Design review of an antibody Fv against a Xenorhabdus DUF4431 protein

The site on this DUF4431 domain-containing protein from Xenorhabdus poses a problem of mixed chemistry. Exposed aromatic and aliphatic side chains lie among carboxylates, a lysine and a histidine-rich loop, so a binder has to cover nonpolar surface without stranding polar groups.

Target sequence: MLKKIAVALFLVSATANATDLPYFKTVGVSGILSTVDGDDDGLPYSLKEMPVIKLDSPVNVIAPSSDDEDTETFTEIGVSTIQLAMDKDWMMEKFRQMKGQRARVMCGFYHSHTAHHVTPVVCDVANITTIN

Starting Fv: VH: EVQLVESGGGLVQPGGSLRLSCAASGYTNTYYDYHWVRQAPGKGLEWIGGIDPVRGKTIFSPKFKGRFTISADTSKNTAYLQMNSLRAEDTAVYYCARTFFRFTFDYWGQGTLVTVSS VL: DIQMTQSPSSLSASVGDRVTITCRASSSQSLSYLHWYQQKPGKAPKLLIYSTDNLQSGVPSRFSGSRSGTDFTLTISSLQPEDFATYYCQQDNLRTLLVTFGQGTKVEIK

Co-folded model of the target and the binder:
Amino acid sequence: MLKKIAVALFLVSATANATDLPYFKTVGVSGILSTVDGDDDGLPYSLKEMPVIKLDSPVNVIAPSSDDEDTETFTEIGVSTIQLAMDKDWMMEKFRQMKGQRARVMCGFYHSHTAHHVTPVVCDVANITTIN
Amino acid sequence: EVQLVESGGGLVQPGGSLRLSCAASGYTNTYYDYHWVRQAPGKGLEWIGGIDPVRGKTIFSPKFKGRFTISADTSKNTAYLQMNSLRAEDTAVYYCARTFFRFTFDYWGQGTLVTVSS
Amino acid sequence: DIQMTQSPSSLSASVGDRVTITCRASSSQSLSYLHWYQQKPGKAPKLLIYSTDNLQSGVPSRFSGSRSGTDFTLTISSLQPEDFATYYCQQDNLRTLLVTFGQGTKVEIK
């Protein structure tokens, strides 16, 4: 009787709400294009209006297996806001046009590793498209 | 105008130590990561490492990890390269460079010469 | 360990020539980006092109970049007297966080 109850409880508790997504592979996410202000209190510079996507549903971003002890890539659970790294003028233009709207963004995820990163997971943007 | 000015280069004996400084000016509302790149006479560019001055987090080329250290003082807009146990092959011009986005080095200092010789 | 191999190591060209320089990565990895720098004797490097094909502000439009697989190309459409310099490619990798420069290509006057 106890074994059956324990097995059922483990099976039920294993169904998390968030989808598992990998780092370093192109994946699509959907949400509202927005901005956030990073924590720049007392700093001589600004982290204002940093471009992000606020996801429709949270995701988990799963670190790969690694033989390197010095990796800066960590598993992040329940991610709902992801900074957008955009290196083409057309991407920035499209972000500006679509700010406040729902979009699909094709991302290569990587972990924050510089002072310019304001969210733990960052999207290297490959494409931005409208929804609806 | 953005400027990066390296200092602290000079002549040092093998086994010696030297600390280089990189002072940034031309202040804006953005901040930048600092990187060190060296160039031996007549040779190509070699990346040493960099620092996120806000978090103090460093990244190093495997060749230099454990031999050199990088630090920063955000109140002075200055990064440092501490070099220990210097060898003749460390003779080079040492540049600092900055990046805002990825490892794109958009501004470079003019370099400081380090000569390791008896 | 990504290695960047530039070719040629040097070239001679005349003003007005079309010049191409190739930088080849030793393997294909996602989220690797490539940048191009110009260096004149006694000067620090200067950024020309970032992320394969984005022209840096203030750089003349005769410079362009492109990619085919693991081959990246810097093109100077019509060489000018001020373009005689050494050119370096530089790769970064968002997975390893490592930076690698190519060996350089010296462009000399013919």
């Amino acid at each position: 009787m106890l074994k059956k109850i324990a097995v059922a409880l483990f099976l039920v508790s294993a169904t998390a709400n968030a989808t598992d997504l990998p780092y370093f592979k192109t994946v699509g996410v959907s949400g509202i294009l927005s901005t956030v202000d990073g924590d720049d209190d007392g700093l001589p510079y600004s982290l204002k209006e940093m471009p992000v996507i606020k996801l429709d549903s949270p995701v988990n971003v799963i670190a790969p297996s690694s033989d390197d002890e010095d990796t800066e890539t960590f598993t992040e659970i329940g991610v709902s806001t992801i900074q957008l790294a955009m290196d083409k003028d057309w991407m920035m233009e499209k972000f500006r046009q679509m700010k406040g709207q729902r979009a699909r963004v094709m991302c290569g995820f990587y972990h924050s590793h510089t002072a310019h990163h304001v969210t733990p997971v960052v999207c290297d943007v490959a494409n931005i498209t409208t929804i609806n | 105008e953005v400027q990066l000015v390296e200092s602290g280069g000079g002549l040092v004996q093998p086994g010696g130590s030297l600390r280089l400084s990189c002072a940034a000016s031309g202040y804006t509302n953005t901040y930048y990561d600092y990187h060190w790149v060296r160039q031996a006479p007549g040779k190509g560019l070699e990346w040493i490492g960099g620092i996120d001055p806000v978090r103090g987090k460093t990244i190093f080329s495997p060749k230099f990890k454990g031999r050199f250290t990088i630090s920063a003082d955000t109140s002075k807009n200055t990064a440092y390269l501490q070099m220990n146990s210097l060898r003749a092959e460390d003779t080079a011009v040492y540049y600092c460079a900055r990046t805002f986005f990825r490892f794109t080095f958009d501004y470079w200092g003019q370099g400081t010469l380090v000569t390791v010789s008896s | 360990d990504i290695q960047m191999t530039q070719s040629p190591s040097s070239l001679s060209a005349s003003v007005g020539d079309r010049v191409t320089i190739t930088c080849r990565a030793s393997s294909s990895q996602s989220l690797s980006y490539l940048h191009w720098y110009q260096q004149k004797p006694g000067k620090a490097p200067k950024l020309l092109i970032y992320s394969t094909d984005n022209l840096q502000s203030g750089v003349p439009s005769r410079f362009s970049g492109s990619r085919s697989g693991t081959d990246f190309t810097l093109t100077i459409s019509s060489l000018q007297p001020e373009d005689f310099a050494t050119y370096y490619c530089q790769q970064d990798n968002l997975r390893t966080l490592l930076v690698t420069f190519g060996q350089g290509t010296k462009v000399e006057i013919k």

All structures and binding outcomes here are computed, not measured. Numbering runs sequentially along each chain and follows no antibody scheme. Each variant is compared with its parent, the best design up to that point.

1. Heavy-chain Y31P replaces a CDR-H1 tyrosine that rests against target Y45. Checked in silico, it looks like an upgrade and becomes the parent. Proline touches target Y45, L47, A115 and H116, suggesting that its compact ring fits between two target loops. Heavy-chain D33 gains a hydrogen bond to the target A115 backbone, while heavy-chain K65 loses its salt bridge to target D70.

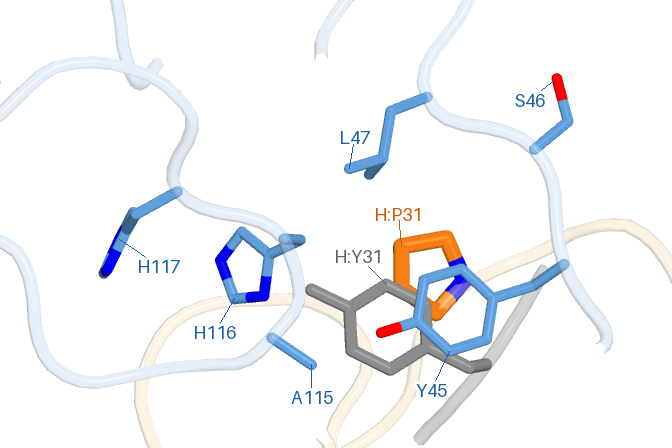
Heavy-chain Y31P near target Y45, L47, A115 and H116, with the old side chain gray, the new one orange and target residues blue. Throughout, dashed lines are the polar contacts of just the one model drawn; the description keeps to bonds found in a majority of the models.

2. Light-chain L94I alters a CDR-L3 leucine lying against target Y110. The substitution moves predicted binding essentially nowhere, and the parent stays. Isoleucine keeps that contact and adds target H113, so the two similarly sized hydrophobes appear interchangeable here.

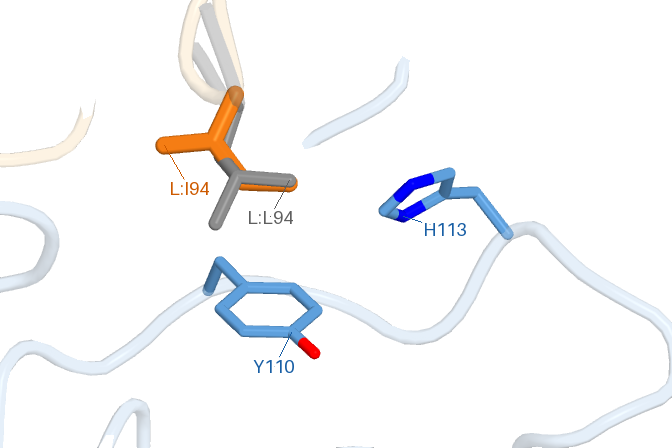
Light-chain L94I beside target Y110 and H113.

3. Light-chain L97F enlarges a CDR-L3 residue that contacts target H113. The computational screen predicts unchanged binding, so leucine remains. Phenylalanine reaches target E72 as well, and heavy-chain N77 meets target P44, but the added contacts bring no evident benefit.

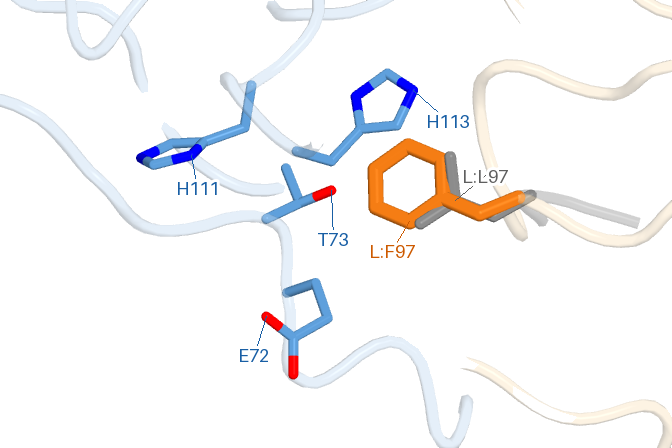
Light-chain L97F with target E72, T73, H111 and H113.

4. Light-chain S51Q lengthens a CDR-L2 serine that hydrogen-bonds to target D87 and, through its backbone, to target K88. Affinity is estimated to be lower than that of the parent, which is kept. Glutamine leans on target D87 but makes neither bond, probably because it is too long for this spacing. Heavy-chain D33 also loses its bond to target A115, and heavy-chain V54 leaves target Y45.

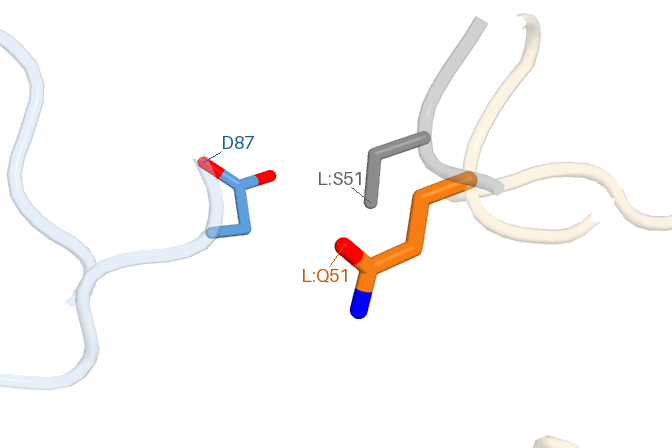
Light-chain S51Q beside target D87.

5. Light-chain L94G removes the side chain that covers target Y110. In silico this looks like a large downgrade, and it is dropped. No reliable bound arrangement emerges. Lost nonpolar contact and a more flexible CDR-L3 are both plausible causes.

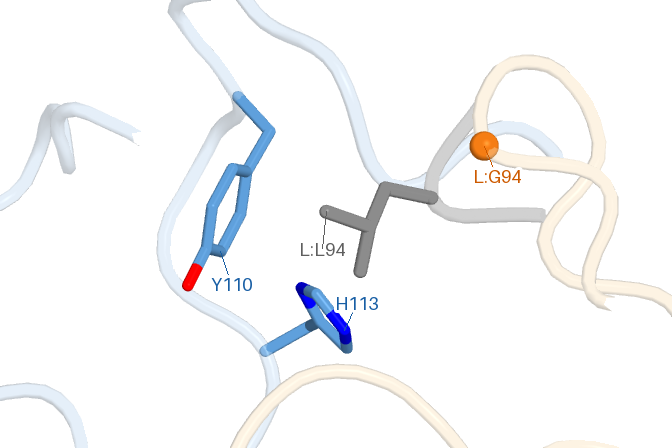
Light-chain L94G with target Y110 and H113.

6. Heavy-chain P31Y + light-chain D53S changes the proline touching target Y45, L47, A115 and H116, and the CDR-L2 aspartate salt-bridged to target K88. The pair pushes predicted binding sharply downward, and the parent stands. The modelled complex is too uncertain to read. Undoing the proline's fit and removing a charge pair may both contribute.

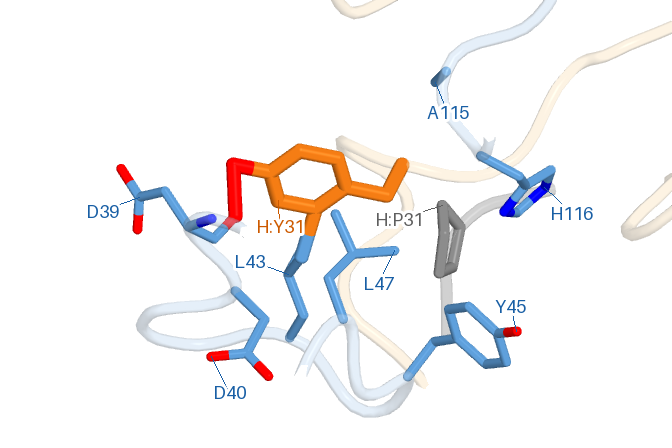
Heavy-chain P31Y among target L43, Y45, L47, A115 and H116.

7. Light-chain L94N puts a polar amide in place of the leucine on target Y110. The screen predicts weaker binding, so leucine is retained. Asparagine touches target Y110 and H113, but heavy-chain P31 loses target H116 and light-chain S30 loses its bond to the target F24 backbone. Alongside isoleucine and glycine, this suggests that the position needs both bulk and nonpolar character.

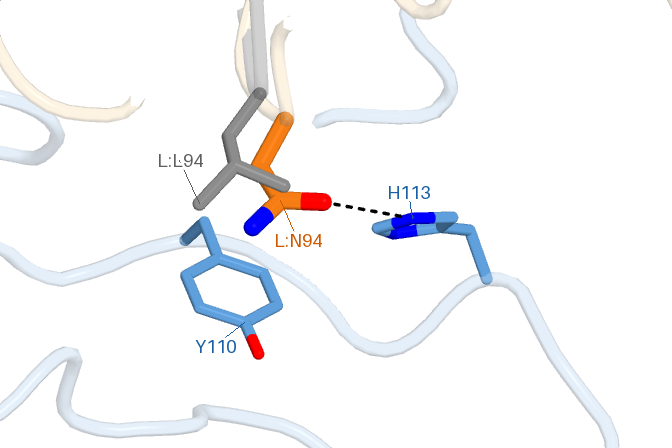
Light-chain L94N beside target Y110 and H113.

8. Heavy-chain F101M + light-chain R95F replaces a CDR-H3 phenylalanine against target A85 and D87, and a CDR-L3 arginine against target F24 and P64. Estimated affinity is far below the parent's, and neither substitution is kept. The Fv cannot be placed with confidence. Methionine may lack the flat face needed, or phenylalanine may poorly replace a flexible cation, but the effects cannot be separated.

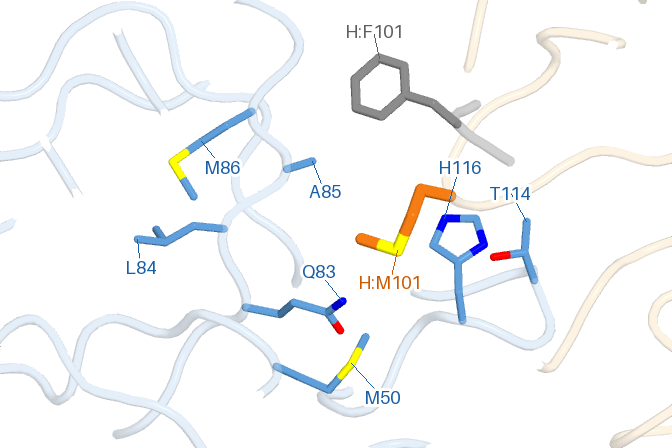
Heavy-chain F101M, laid onto the parent's pose, near target A85, M86, T114 and H116.

9. Heavy-chain Y32P replaces a CDR-H1 tyrosine that only grazes target A115. The computational check shows an upgrade, making this the parent. Proline merely brushes target A115 and H116, while heavy-chain N29 loses a backbone bond with target S46 and heavy-chain P31 loses target A115. The contacts do not explain the gain, though consecutive prolines might stiffen the loop usefully.

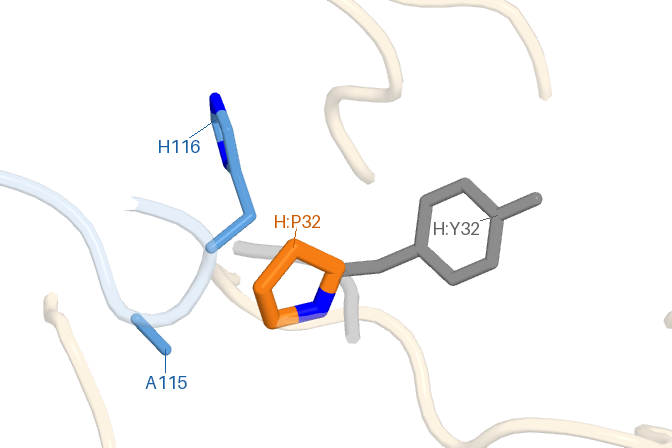
Heavy-chain Y32P near target A115 and H116.

10. Heavy-chain R55T + light-chain L94I changes a CDR-H2 arginine that hydrogen-bonds to the backbone of target T114 and H117, along with the leucine on target Y110. Together they drive predicted binding steeply downward, and both are discarded. No dependable pose is available. Since light-chain L94I alone is neutral in an earlier parent, suspicion falls on threonine, which is probably too short to make the arginine's bonds.

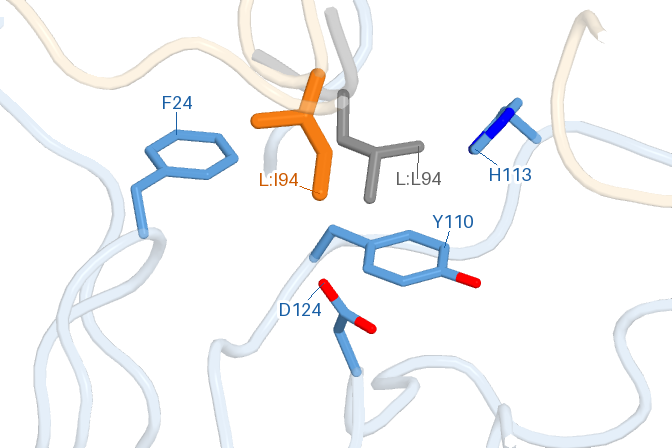
Light-chain L94I with target F24, Y110, H113 and D124.

11. Heavy-chain P32W + R102E replaces the proline skimming target A115 and H116, and a CDR-H3 arginine salt-bridged to target D124. The screen predicts stronger binding, and both are carried forward. Tryptophan lies against target P44 and Y45, while glutamate contacts target Y110 and hydrogen-bonds to it and to target H113 and H117. Heavy-chain P31 regains target A115 and heavy-chain F103 meets target T114, though light-chain S30 loses its bond to target F24. The indole's broad surface, the carboxylate's match to a cluster of donors, or both may outweigh the lost salt bridge.

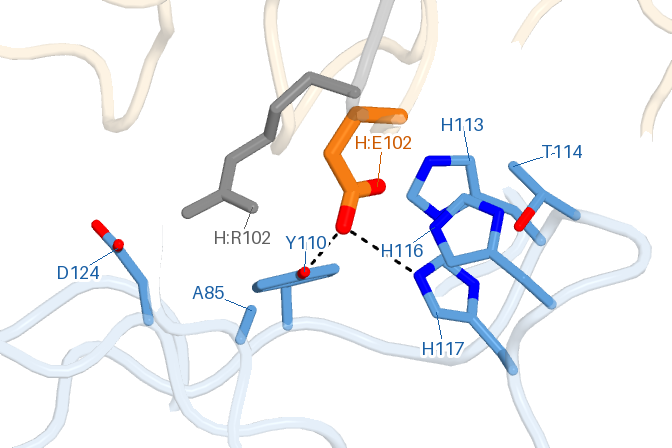
Heavy-chain R102E among target Y110, H113, H116, H117 and D124.

12. Heavy-chain D52N neutralizes a CDR-H2 aspartate that sits against target A115. Affinity is estimated to be close to the parent's, so aspartate stays. Asparagine contacts target T114 and bonds to its backbone, and heavy-chain V54 picks up target A115. These gains may be offset as heavy-chain R55 loses its bonds to target T114 and H117, and heavy-chain K65 its intermittent salt bridge to target D70.

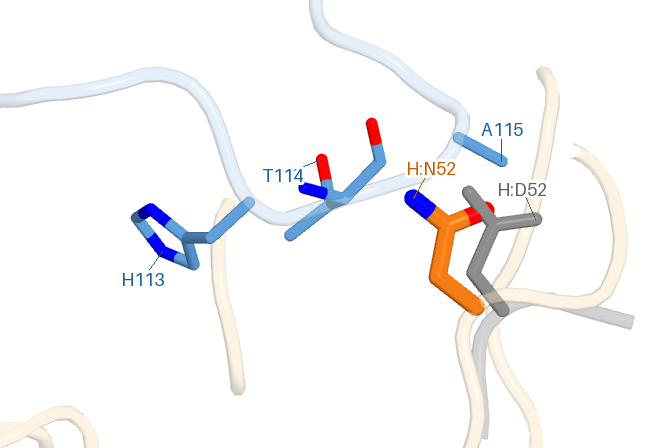
Heavy-chain D52N beside target H113, T114 and A115.

13. Heavy-chain R55K exchanges the arginine bonded to the backbone of target T114 and H117 for another cation. Checked in silico, it looks like a downgrade and is set aside. Lysine scarcely reaches target H117. New contacts from heavy-chain T28 and N77 to target P44, and from heavy-chain D52 to target T114, do not compensate. The guanidinium's reach and donor geometry seem to matter beyond its charge.

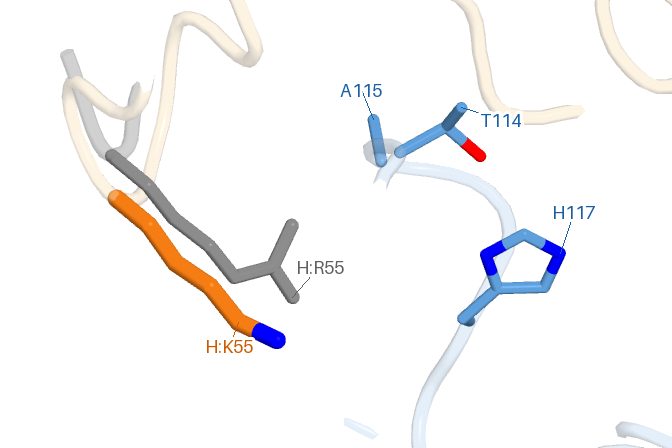
Heavy-chain R55K near target T114, A115 and H117.

14. Heavy-chain T28S + light-chain Y50W changes a CDR-H1 threonine in marginal contact with target P44 and Y45, and a framework tyrosine with no persistent target contact. The pair pushes predicted binding upward and becomes the parent. Serine forms a backbone-to-backbone hydrogen bond with target P44, and tryptophan rests on target D87. Heavy-chain D52 and F101 gain target T114 and A85 respectively, light-chain N54 bonds to target K88, and heavy-chain K65 loses target D70. A closer fit at either substituted position could explain the result.

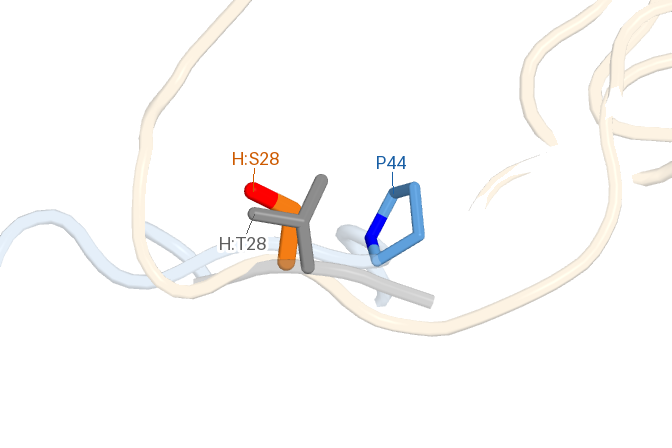
Heavy-chain T28S beside target P44.

15. Heavy-chain P53G removes a CDR-H2 ring that lightly touches target Y45 and A115. The screen predicts unchanged binding, and proline is kept. Glycine makes no lasting contact. Heavy-chain S28 gains a backbone bond with target S46 and heavy-chain I59 meets target H113, while heavy-chain E102 loses its bond to that histidine, apparently an even trade.

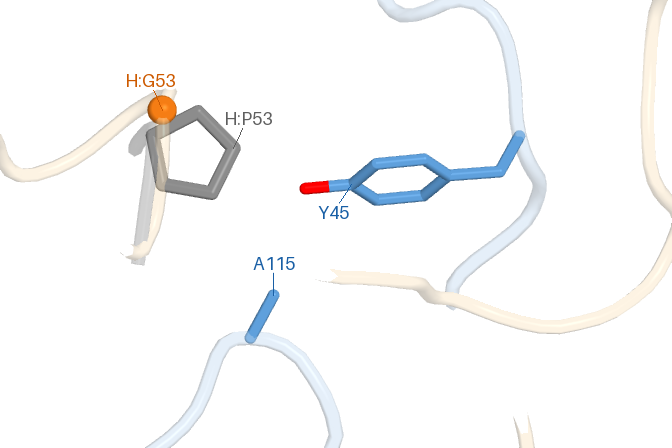
Heavy-chain P53G near target Y45 and A115.

The best design is variant 14, which carries heavy-chain T28S + Y31P + Y32W + R102E and light-chain Y50W. It is predicted to bind far better than the starting Fv, with a confidently modelled interface.

Final Fv: VH: EVQLVESGGGLVQPGGSLRLSCAASGYSNTPWDYHWVRQAPGKGLEWIGGIDPVRGKTIFSPKFKGRFTISADTSKNTAYLQMNSLRAEDTAVYYCARTFFEFTFDYWGQGTLVTVSS VL: DIQMTQSPSSLSASVGDRVTITCRASSSQSLSYLHWYQQKPGKAPKLLIWSTDNLQSGVPSRFSGSRSGTDFTLTISSLQPEDFATYYCQQDNLRTLLVTFGQGTKVEIK

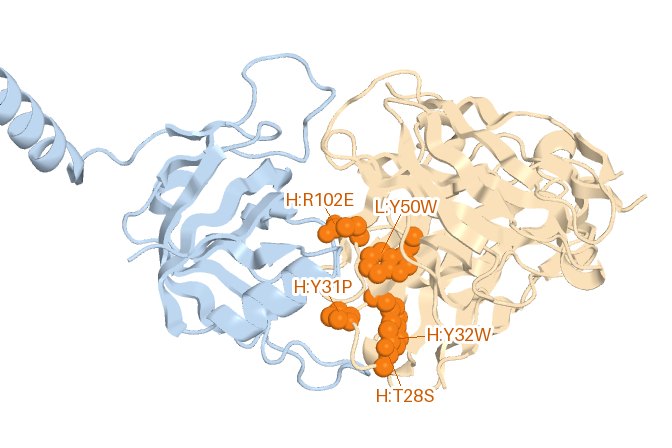
The final complex, with the target pale blue, the binder pale orange and side chains that differ from the start as orange spheres.

The predictions favor rings against the target's P44, Y45 and L47 patch: proline at heavy-chain 31 and tryptophan at heavy-chain 32, with a backbone bond from heavy-chain S28 alongside. At the histidine-rich loop they favor specific hydrogen bonding, with heavy-chain E102 engaging the side chains and heavy-chain R55 the backbone. Target Y110 suits leucine or isoleucine at light-chain 94. Around target D87 and K88, the preferred arrangement has a short hydroxyl at light-chain 51, a carboxylate at light-chain 53, and aromatics at light-chain 50 and heavy-chain 101. Support for heavy-chain S28, W32, F101 and E102 and for light-chain W50 and D53 comes only from paired substitutions, so their individual worth is uncertain.

The predictions argue against glycine or asparagine at light-chain 94, glutamine at light-chain 51, shortening heavy-chain R55, and combining heavy-chain F101M with light-chain R95F. They also give little reason to chase extra contacts for their own sake, since several variants add them without improving expected binding.